Antibody Fv design against a DUF3263 domain-containing protein

The target is a DUF3263 domain-containing protein from Micrococcaceae.

Target sequence (residues written without a prefix): MGAQAGELDEQQRAILDLEKRRFKYQGAKERAIGAQLGMPVTEYYQRLNALLDTEAAWAAEPVLVRRLRELRDS

Starting Fv (heavy chain H:, light chain L:, each numbered sequentially): VH: EVKLLESGGGLVKPGGSLKLSCTASGIDFSKYSFSWVRQIPEKRLEWVASIGVDGSATYPDSVAGRFTISRDNVRNILYLQMSSLRSEDTALYYCARGFRLKYWGQGTLVTVSS VL: DIVMTQAAFSNPVTLGTSASISCRSTKSLLDSEGDTWLYWYLQKPGQSPQLLIYQASKRASGVPNRFSSSGSGTDFTLRISRVEAEDVGVYYCAQAFDRHRTFGGGTKLEIK

In silico complex, binder last:
């Protein structure tokens, strides 16, 4: 039925969970990235960008991943 | 201006191999996903490969195991390595940018014939 | 895979009048967040395909507002008001709901 999927590691899960949140301002998102993931904003987006193309991310969050791929490639 | 240009098509015998290229200009190539889509002469379109920003690849069952998509982000070139070619692979092969398939090249013709 | 179905020809239209092109999918293209992953492309004679509509209703940059698309779920219609000679070509629907992207067979728009 569905494709075989790899599993998200803990950091990848946290990145996708953060992307599911709504932020009023970009600065609030950047503070959450630092507070919750302990990484620079540029590193966060590099990791997110790569994660979006993985089977693990698609299997776990198809609705989110489809939306984010469309936005990234706009 | 975004430009995509395919090359490498030609005549090949069944069971043979061929490597297609797509050069891209006018974009930040490394930031986008890309796809190959083929068209049986002026008929239906068929998606045959996609590659993500990190190089992750996806294929339909019709070509899985026979085709490999890859990218060179330094030279801004997208590739399609085709092997074990069959007559039904005869088509015009387009490269296209992004999830929307917003920009398309002009296509390169692959003919698989005895 | 999701099958996309179109009639091969539209009814011929008079320049300046409206045309409609239908597309049907074997599975709903509507996701749980309310987005519909249906796309329309035009291939003019001798040209590569060009994007017209993405996400069922959004016009691509540079596409005139006389092109519109409606529908959700499995039944979709592309409408072209005030058809012009340059609108001649084959119109393809496609879905990006599934991992395996698929296209309809194309509908040729003909002018009387």
């Amino acid at each position: 039925m569905g494709a075989q999927a790899g599993e998200l590691d803990e950091q990848q899960r946290a990145i996708l969970d953060l992307e599911k949140r709504r932020f009023k301002y970009q600065g609030a998102k950047e503070r959450a990235i630092g507070a919750q993931l302990g990484m620079p904003v540029t590193e966060y987006y590099q990791r997110l960008n790569a994660l979006l193309d993985t089977e693990a991310a698609w299997a776990a969050e198809p609705v989110l991943v489809r939306r984010l791929r469309e936005l990234r490639d706009s | 201006e975004v430009k995509l240009l395919e090359s490498g098509g030609g005549l090949v015998k069944p069971g043979g191999s061929l490597k297609l290229s797509c050069t891209a200009s006018g974009i930040d190539f490394s930031k986008y996903s890309f796809s190959w889509v083929r068209q049986i002469p002026e008929k239906r379109l068929e998606w045959v490969a996609s590659i993500g920003v990190d190089g992750s690849a996806t294929y339909p069952d019709s070509v899985a195991g026979r085709f490999t998509i890859s990218r060179d982000n330094v030279r801004n070139i997208l590739y399609l390595q085709m092997s074990s070619l069959r007559s039904e692979d005869t088509a015009l092969y387009y490269c296209a940018r992004g999830f929307r398939l917003k920009y398309w090249g002009q296509g390169t013709l692959v003919t698989v014939s005895s | 895979d999701i099958v996309m179905t179109q009639a091969a020809f539209s009814n011929p239209v008079t320049l300046g009048t409206s045309a409609s092109i239908s597309c049907r999918s074997t599975k709903s293209l509507l996701d749980s967040e309310g987005d519909t992953w249906l796309y329309w492309y035009l291939q003019k004679p001798g040209q590569s395909p060009q994007l017209l509509i993405y996400q069922a209703s959004k016009r691509a940059s540079g596409v005139p507002n006389r092109f519109s698309s409606s529908g959700s779920g499995t039944d979709f219609t592309l409408r072209i008001s005030r058809v012009e000679a340059e609108d001649v070509g084959v119109y393809y629907c496609a879905q990006a709901f599934d991992r395996h992207r698929t296209f309809g067979g194309g509908t040729k728009l003909e002018i009387k």

All structures and outcomes here are computed, and none has been confirmed by experiment.

Step 1 makes the swaps H:F99E and H:R100H. This binder should hold the target far less avidly than the starting design. Beforehand, H:F99 lies against R66, R69, E70 and D73, and H:R100 forms a salt bridge with E70. The variant cannot be placed reliably. Trading an aromatic ring and a positive charge for an acid and a mostly neutral histidine probably suits E70 and D73 poorly.

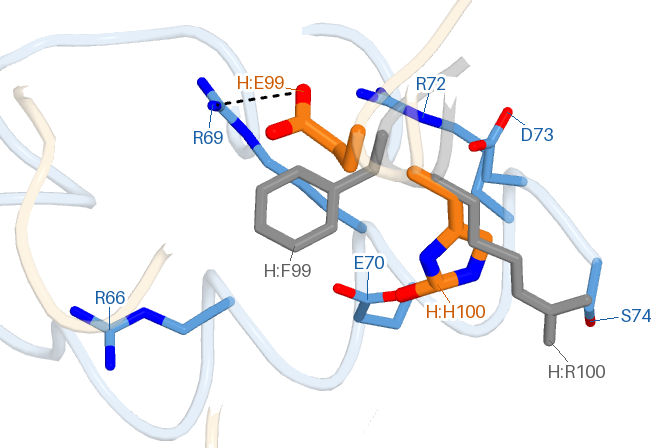
H:F99E and H:R100H near target R66, R69, E70 and D73, with old side chains gray, new ones orange and target residues blue. Throughout, dashed lines are the polar contacts of just the one model drawn; the text follows the consensus of the predictions, so the two can differ.

Step 2 tries L:Y39P and L:Y54Q. The pair seems unfavorable to predicted binding. Both tyrosines only graze E70; the glutamine still does, while the proline makes no lasting contact. New hydrogen bonds reach the backbone of D53 and D73, but H:F99 comes off E70. Proline may distort the base of CDR-L1.

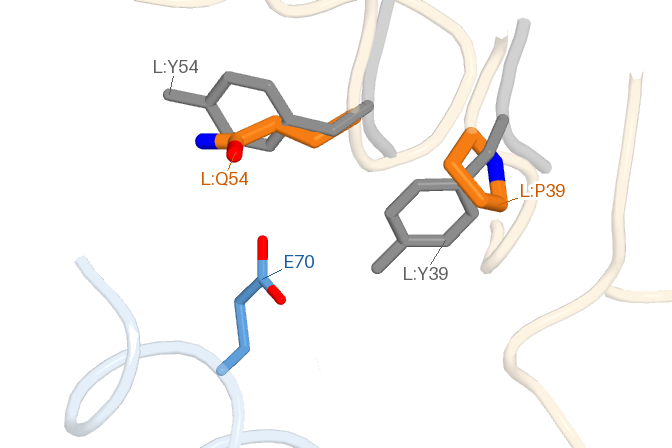
L:Y39P and L:Y54Q with target E70.

Step 3 tries H:Y32W and H:V53L. According to the prediction, they make the binder better at holding the target. In CDR-H1, tryptophan rests on D73 as tyrosine did. In CDR-H2, leucine keeps the backbone hydrogen bond to D53 and also reaches R72. Elsewhere, H:R100 gains a backbone hydrogen bond to D73, and H:D54 no longer crowds the like-charged D53. Fuller packing may help, though neither swap is tested alone. Both carry forward as the running best.

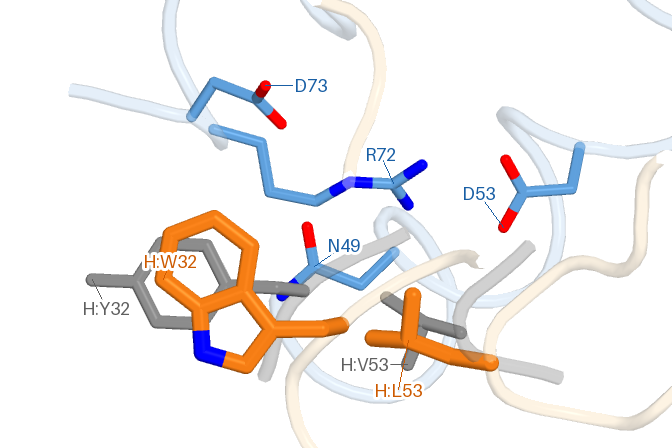
H:Y32W and H:V53L with target N49, D53, R72 and D73.

Step 4 combines H:S33W, H:R100K and L:F97Y. Predicted binding verdict: greatly worsened. H:W33 meets R69, where serine only brushed R72, and L:Y97 preserves the contacts with R66. H:K100 stays against E70 and D73 but lacks arginine's salt bridge to E70 and hydrogen bond to S74. Those losses may matter, as may CDR-H2 losing packing on A50 and D53.

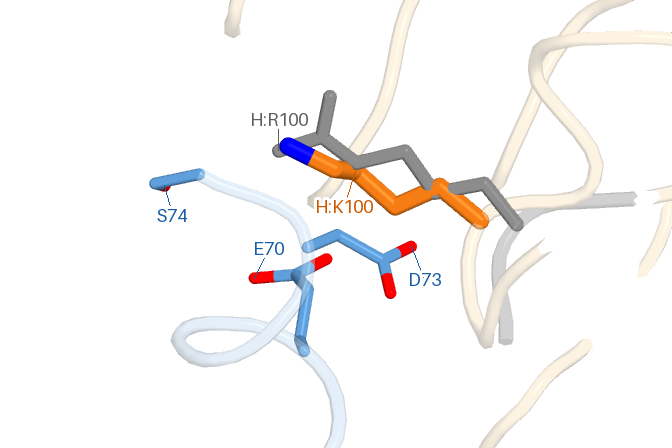
H:R100K with target E70, D73 and S74.

Step 5 tries L:Y39A and L:R99D. This binder should bind far less avidly than the running best. There, L:Y39 hydrogen-bonds to E70 and L:R99 lies along E55 and W58. The variant has no trustworthy placement, but alanine cannot supply that hydrogen bond, and aspartate would plausibly repel E55.

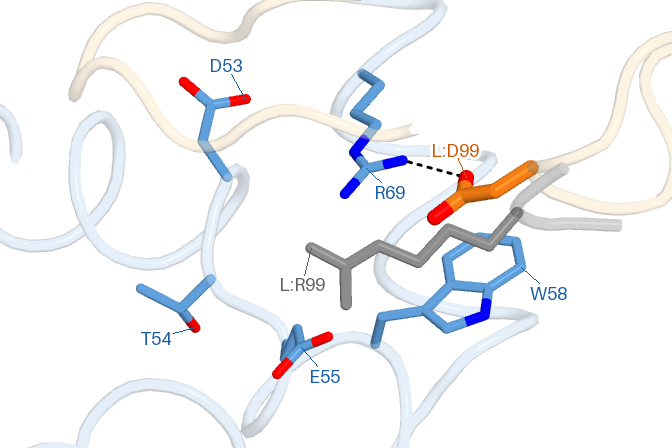
L:R99D with target D53, E55, W58 and R69.

Step 6 combines H:R100H, L:F97Q and L:D98I. In the running best, these appear strongly unfavorable to modelled binding. They replace the arginine that engages E70, D73 and S74, the ring against R66, and an aspartate that skims W58. The new arrangement is too uncertain to show which change matters.

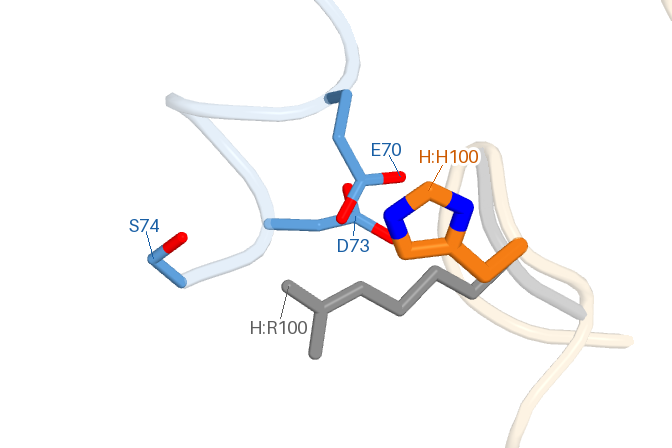
H:R100H, overlaid on the earlier design's pose, with target E70, D73 and S74.

Step 7 combines H:S33E, L:R99I and L:H100K. The prediction has the binder holding the target better. Where serine hardly reached R72, H:E33 forms salt bridges with both R69 and R72, which may outweigh its closeness to the acidic D53. L:I99 retains the packing on E55 and W58, and L:K100, like the histidine, has no lasting contact. H:F99 also gains W58. The salt bridges are a likely contributor, but no swap is isolated. All three join the running best.

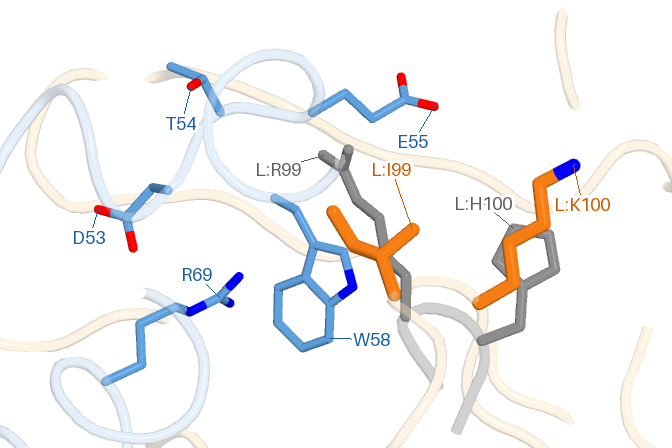
L:R99I and L:H100K with target D53, E55, W58 and R69.

Step 8 tries H:D54N and L:I99K. Computed binding verdict: worsened. Asparagine stays against A50, and lysine keeps E55 and W58 while adding a salt bridge to E55. However, H:F99 loses W58. Nonpolar packing around that tryptophan may be worth more than the added charge pair.

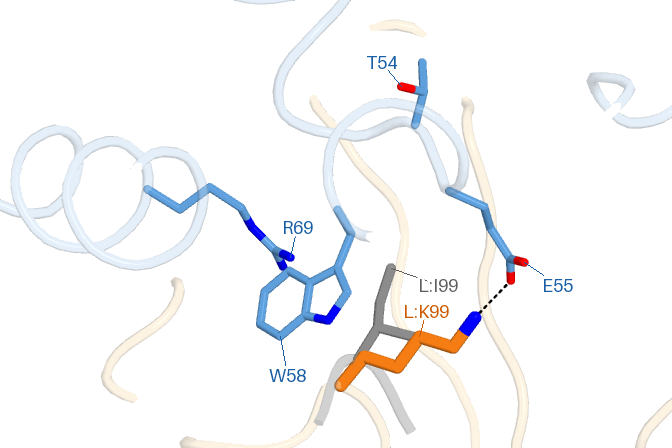
L:I99K with target T54, E55, W58 and R69.

Step 9 combines H:W32G, H:T58K and H:R100H. The resulting binder is expected to bind much less avidly than the running best. H:W32 and H:R100 both lie against D73 beforehand, and H:T58 touches E55. No dependable complex emerges afterward. Histidine at H:100 has accompanied a large drop each time so far, though always alongside other swaps.

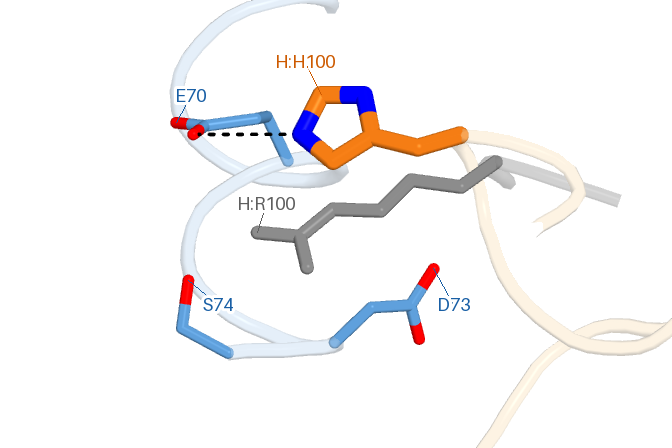
H:R100H with target E70, D73 and S74.

Step 10 tries H:S56L and L:I99L. Together they seem unfavorable to computed binding. H:L56 sits on T54, whereas serine sat on D53, and L:L99 touches E55 and W58 just as isoleucine did. These small differences do not explain the drop.

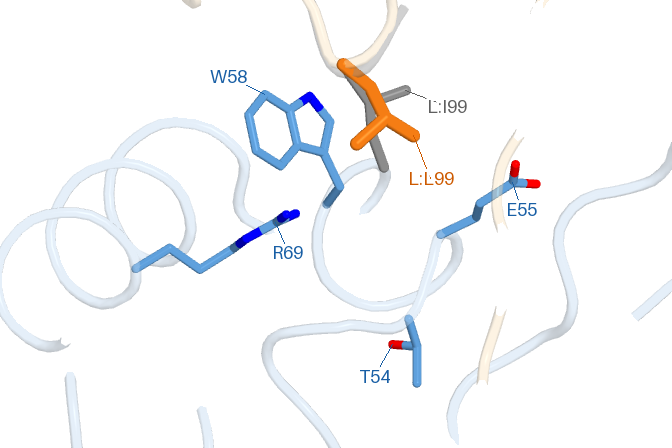
L:I99L with target T54, E55, W58 and R69.

Step 11 tries H:D54E and L:A96G. According to the prediction, the binder is about equally good at holding the target. The longer glutamate extends from A50 to Q46 and N49, while glycine, like alanine, only skims W58 and R66. The added contacts may be offset by H:L53 losing its hydrogen bond to D53 and H:R100 its packing on E70. Neither swap is kept.

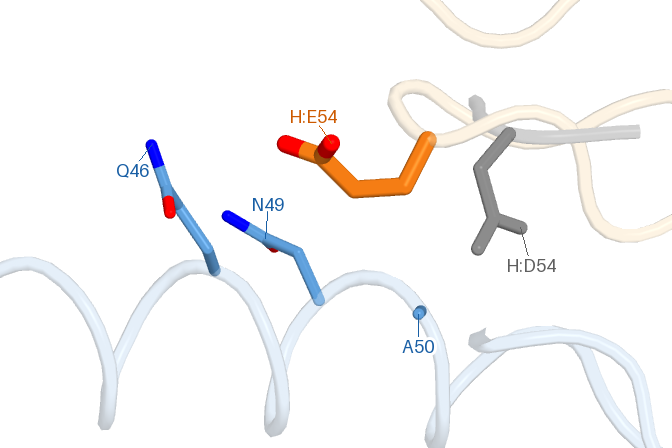
H:D54E with target Q46, N49 and A50.

Step 12 combines H:L53Y, H:R100G and L:Y54K. Predicted binding verdict: roughly steady. H:Y53 keeps N49 and D53 and adds A50. H:G100 retains only the backbone hydrogen bond to D73, while framework position L:54 goes from packing against E70 to forming a salt bridge with it. The lysine may stand in for the lost arginine, suggesting that E70 can take its positive partner from either chain. The running best is unchanged.

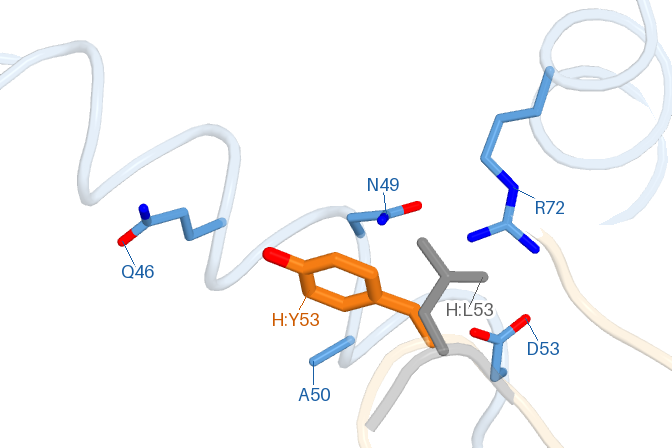
H:L53Y with target N49, A50, D53 and R72.

Step 13 tries H:D54G and H:A57T. This binder should bind more avidly than the running best. Glycine gives up most of aspartate's contact with A50, and H:57 has no lasting target contact before or after. H:L53 picks up R72, while H:S56 stops packing against D53. The benefit is probably indirect: glycine may let CDR-H2 settle differently, and it removes an acid from the neighborhood of D53. Both swaps carry forward, their separate effects unknown.

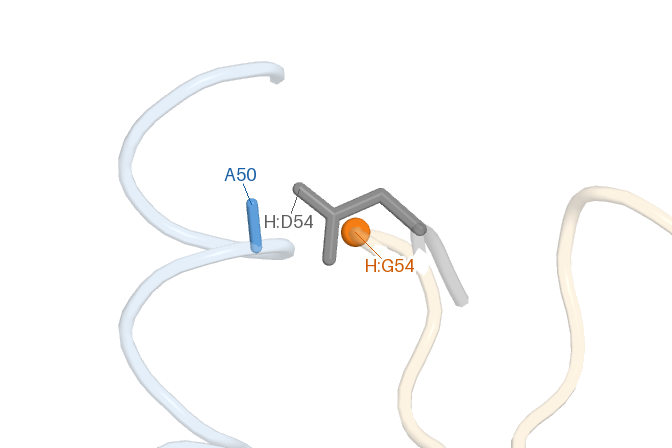
H:D54G with target A50.

Step 14 tries H:G98Y and L:F97W. They appear highly unfavorable to predicted binding. H:G98 only grazes D73 and L:F97 holds R66, but with the larger rings the binder shifts: H:Y98 meets G34, A35, L37 and G38, and L:W97 meets R31. The salt bridges from H:R100 to D73 and from L:D31 to R66 disappear. The original interface may lack room for this bulk.

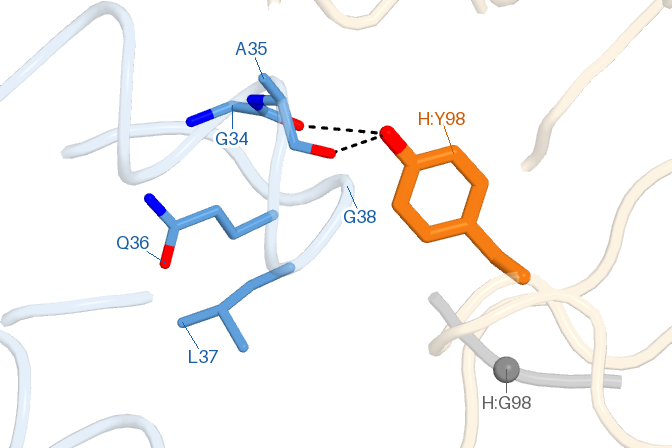
H:G98Y, with the old binder overlaid on the new pose, beside target G34, A35, L37 and G38.

Step 15 tries H:G98H and L:A96Y. The prediction makes this binder far worse at holding the target. Two small residues that scarcely touched the target give way to a histidine hydrogen-bonded to R69 and a tyrosine against W58. Those added contacts do not account for the loss. Crowding is one possibility, and H:E33 now also presses against the like-charged D53.

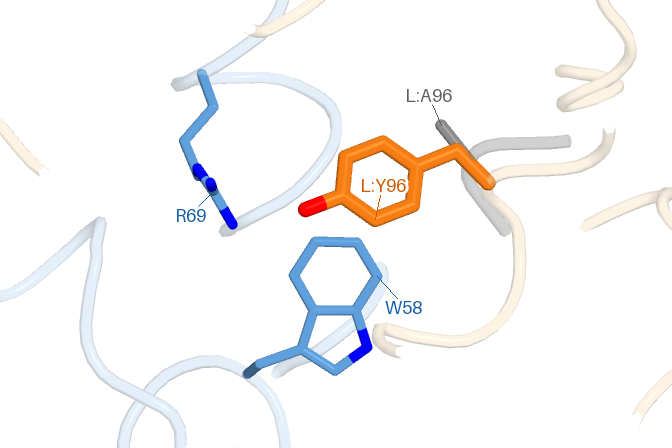
L:A96Y with target W58 and R69.

The overall best comes from step 13 and carries H:Y32W, H:S33E, H:V53L, H:D54G, H:A57T, L:R99I and L:H100K. It is predicted to bind far better than the start, with a confidently modelled interface.

Final sequence: VH: EVKLLESGGGLVKPGGSLKLSCTASGIDFSKWEFSWVRQIPEKRLEWVASIGLGGSTTYPDSVAGRFTISRDNVRNILYLQMSSLRSEDTALYYCARGFRLKYWGQGTLVTVSS VL: DIVMTQAAFSNPVTLGTSASISCRSTKSLLDSEGDTWLYWYLQKPGQSPQLLIYQASKRASGVPNRFSSSGSGTDFTLRISRVEAEDVGVYYCAQAFDIKRTFGGGTKLEIK

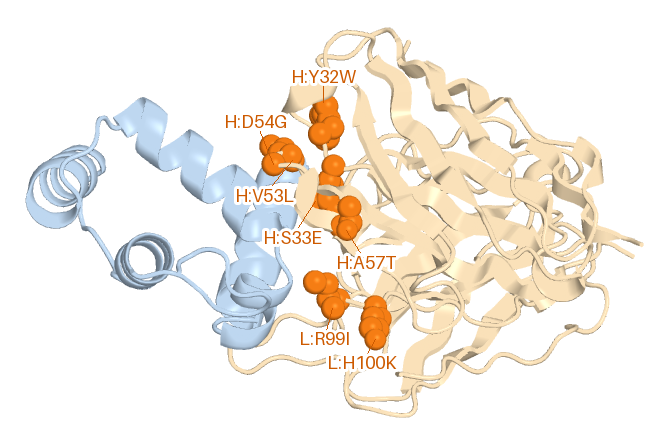
The final complex, with the target pale blue, the binder pale orange and side chains that differ from the start as orange spheres.

The predictions favor a binder that matches the mixed charges on the target helix from R66 to D73. That means acids at L:31 for R66 and at H:33 for R69 and R72, plus a positive partner for E70, supplied by H:R100 or possibly by lysine at L:54. Aromatic side chains surround these pairs: H:W32 on D73, H:F99 across W58, R69, E70 and D73, and L:W37 and L:F97 on R66. Nearby, the favored combination has leucine at H:53 against N49 and R72, glycine at H:54, and isoleucine at L:99 against E55 and W58.

The predictions disfavor designs with bulky residues at H:98 or L:96, acids at H:99 or L:99, histidine at H:100, or loss of L:Y39. Because every step changes several residues, each of these preferences is an inference from combined swaps.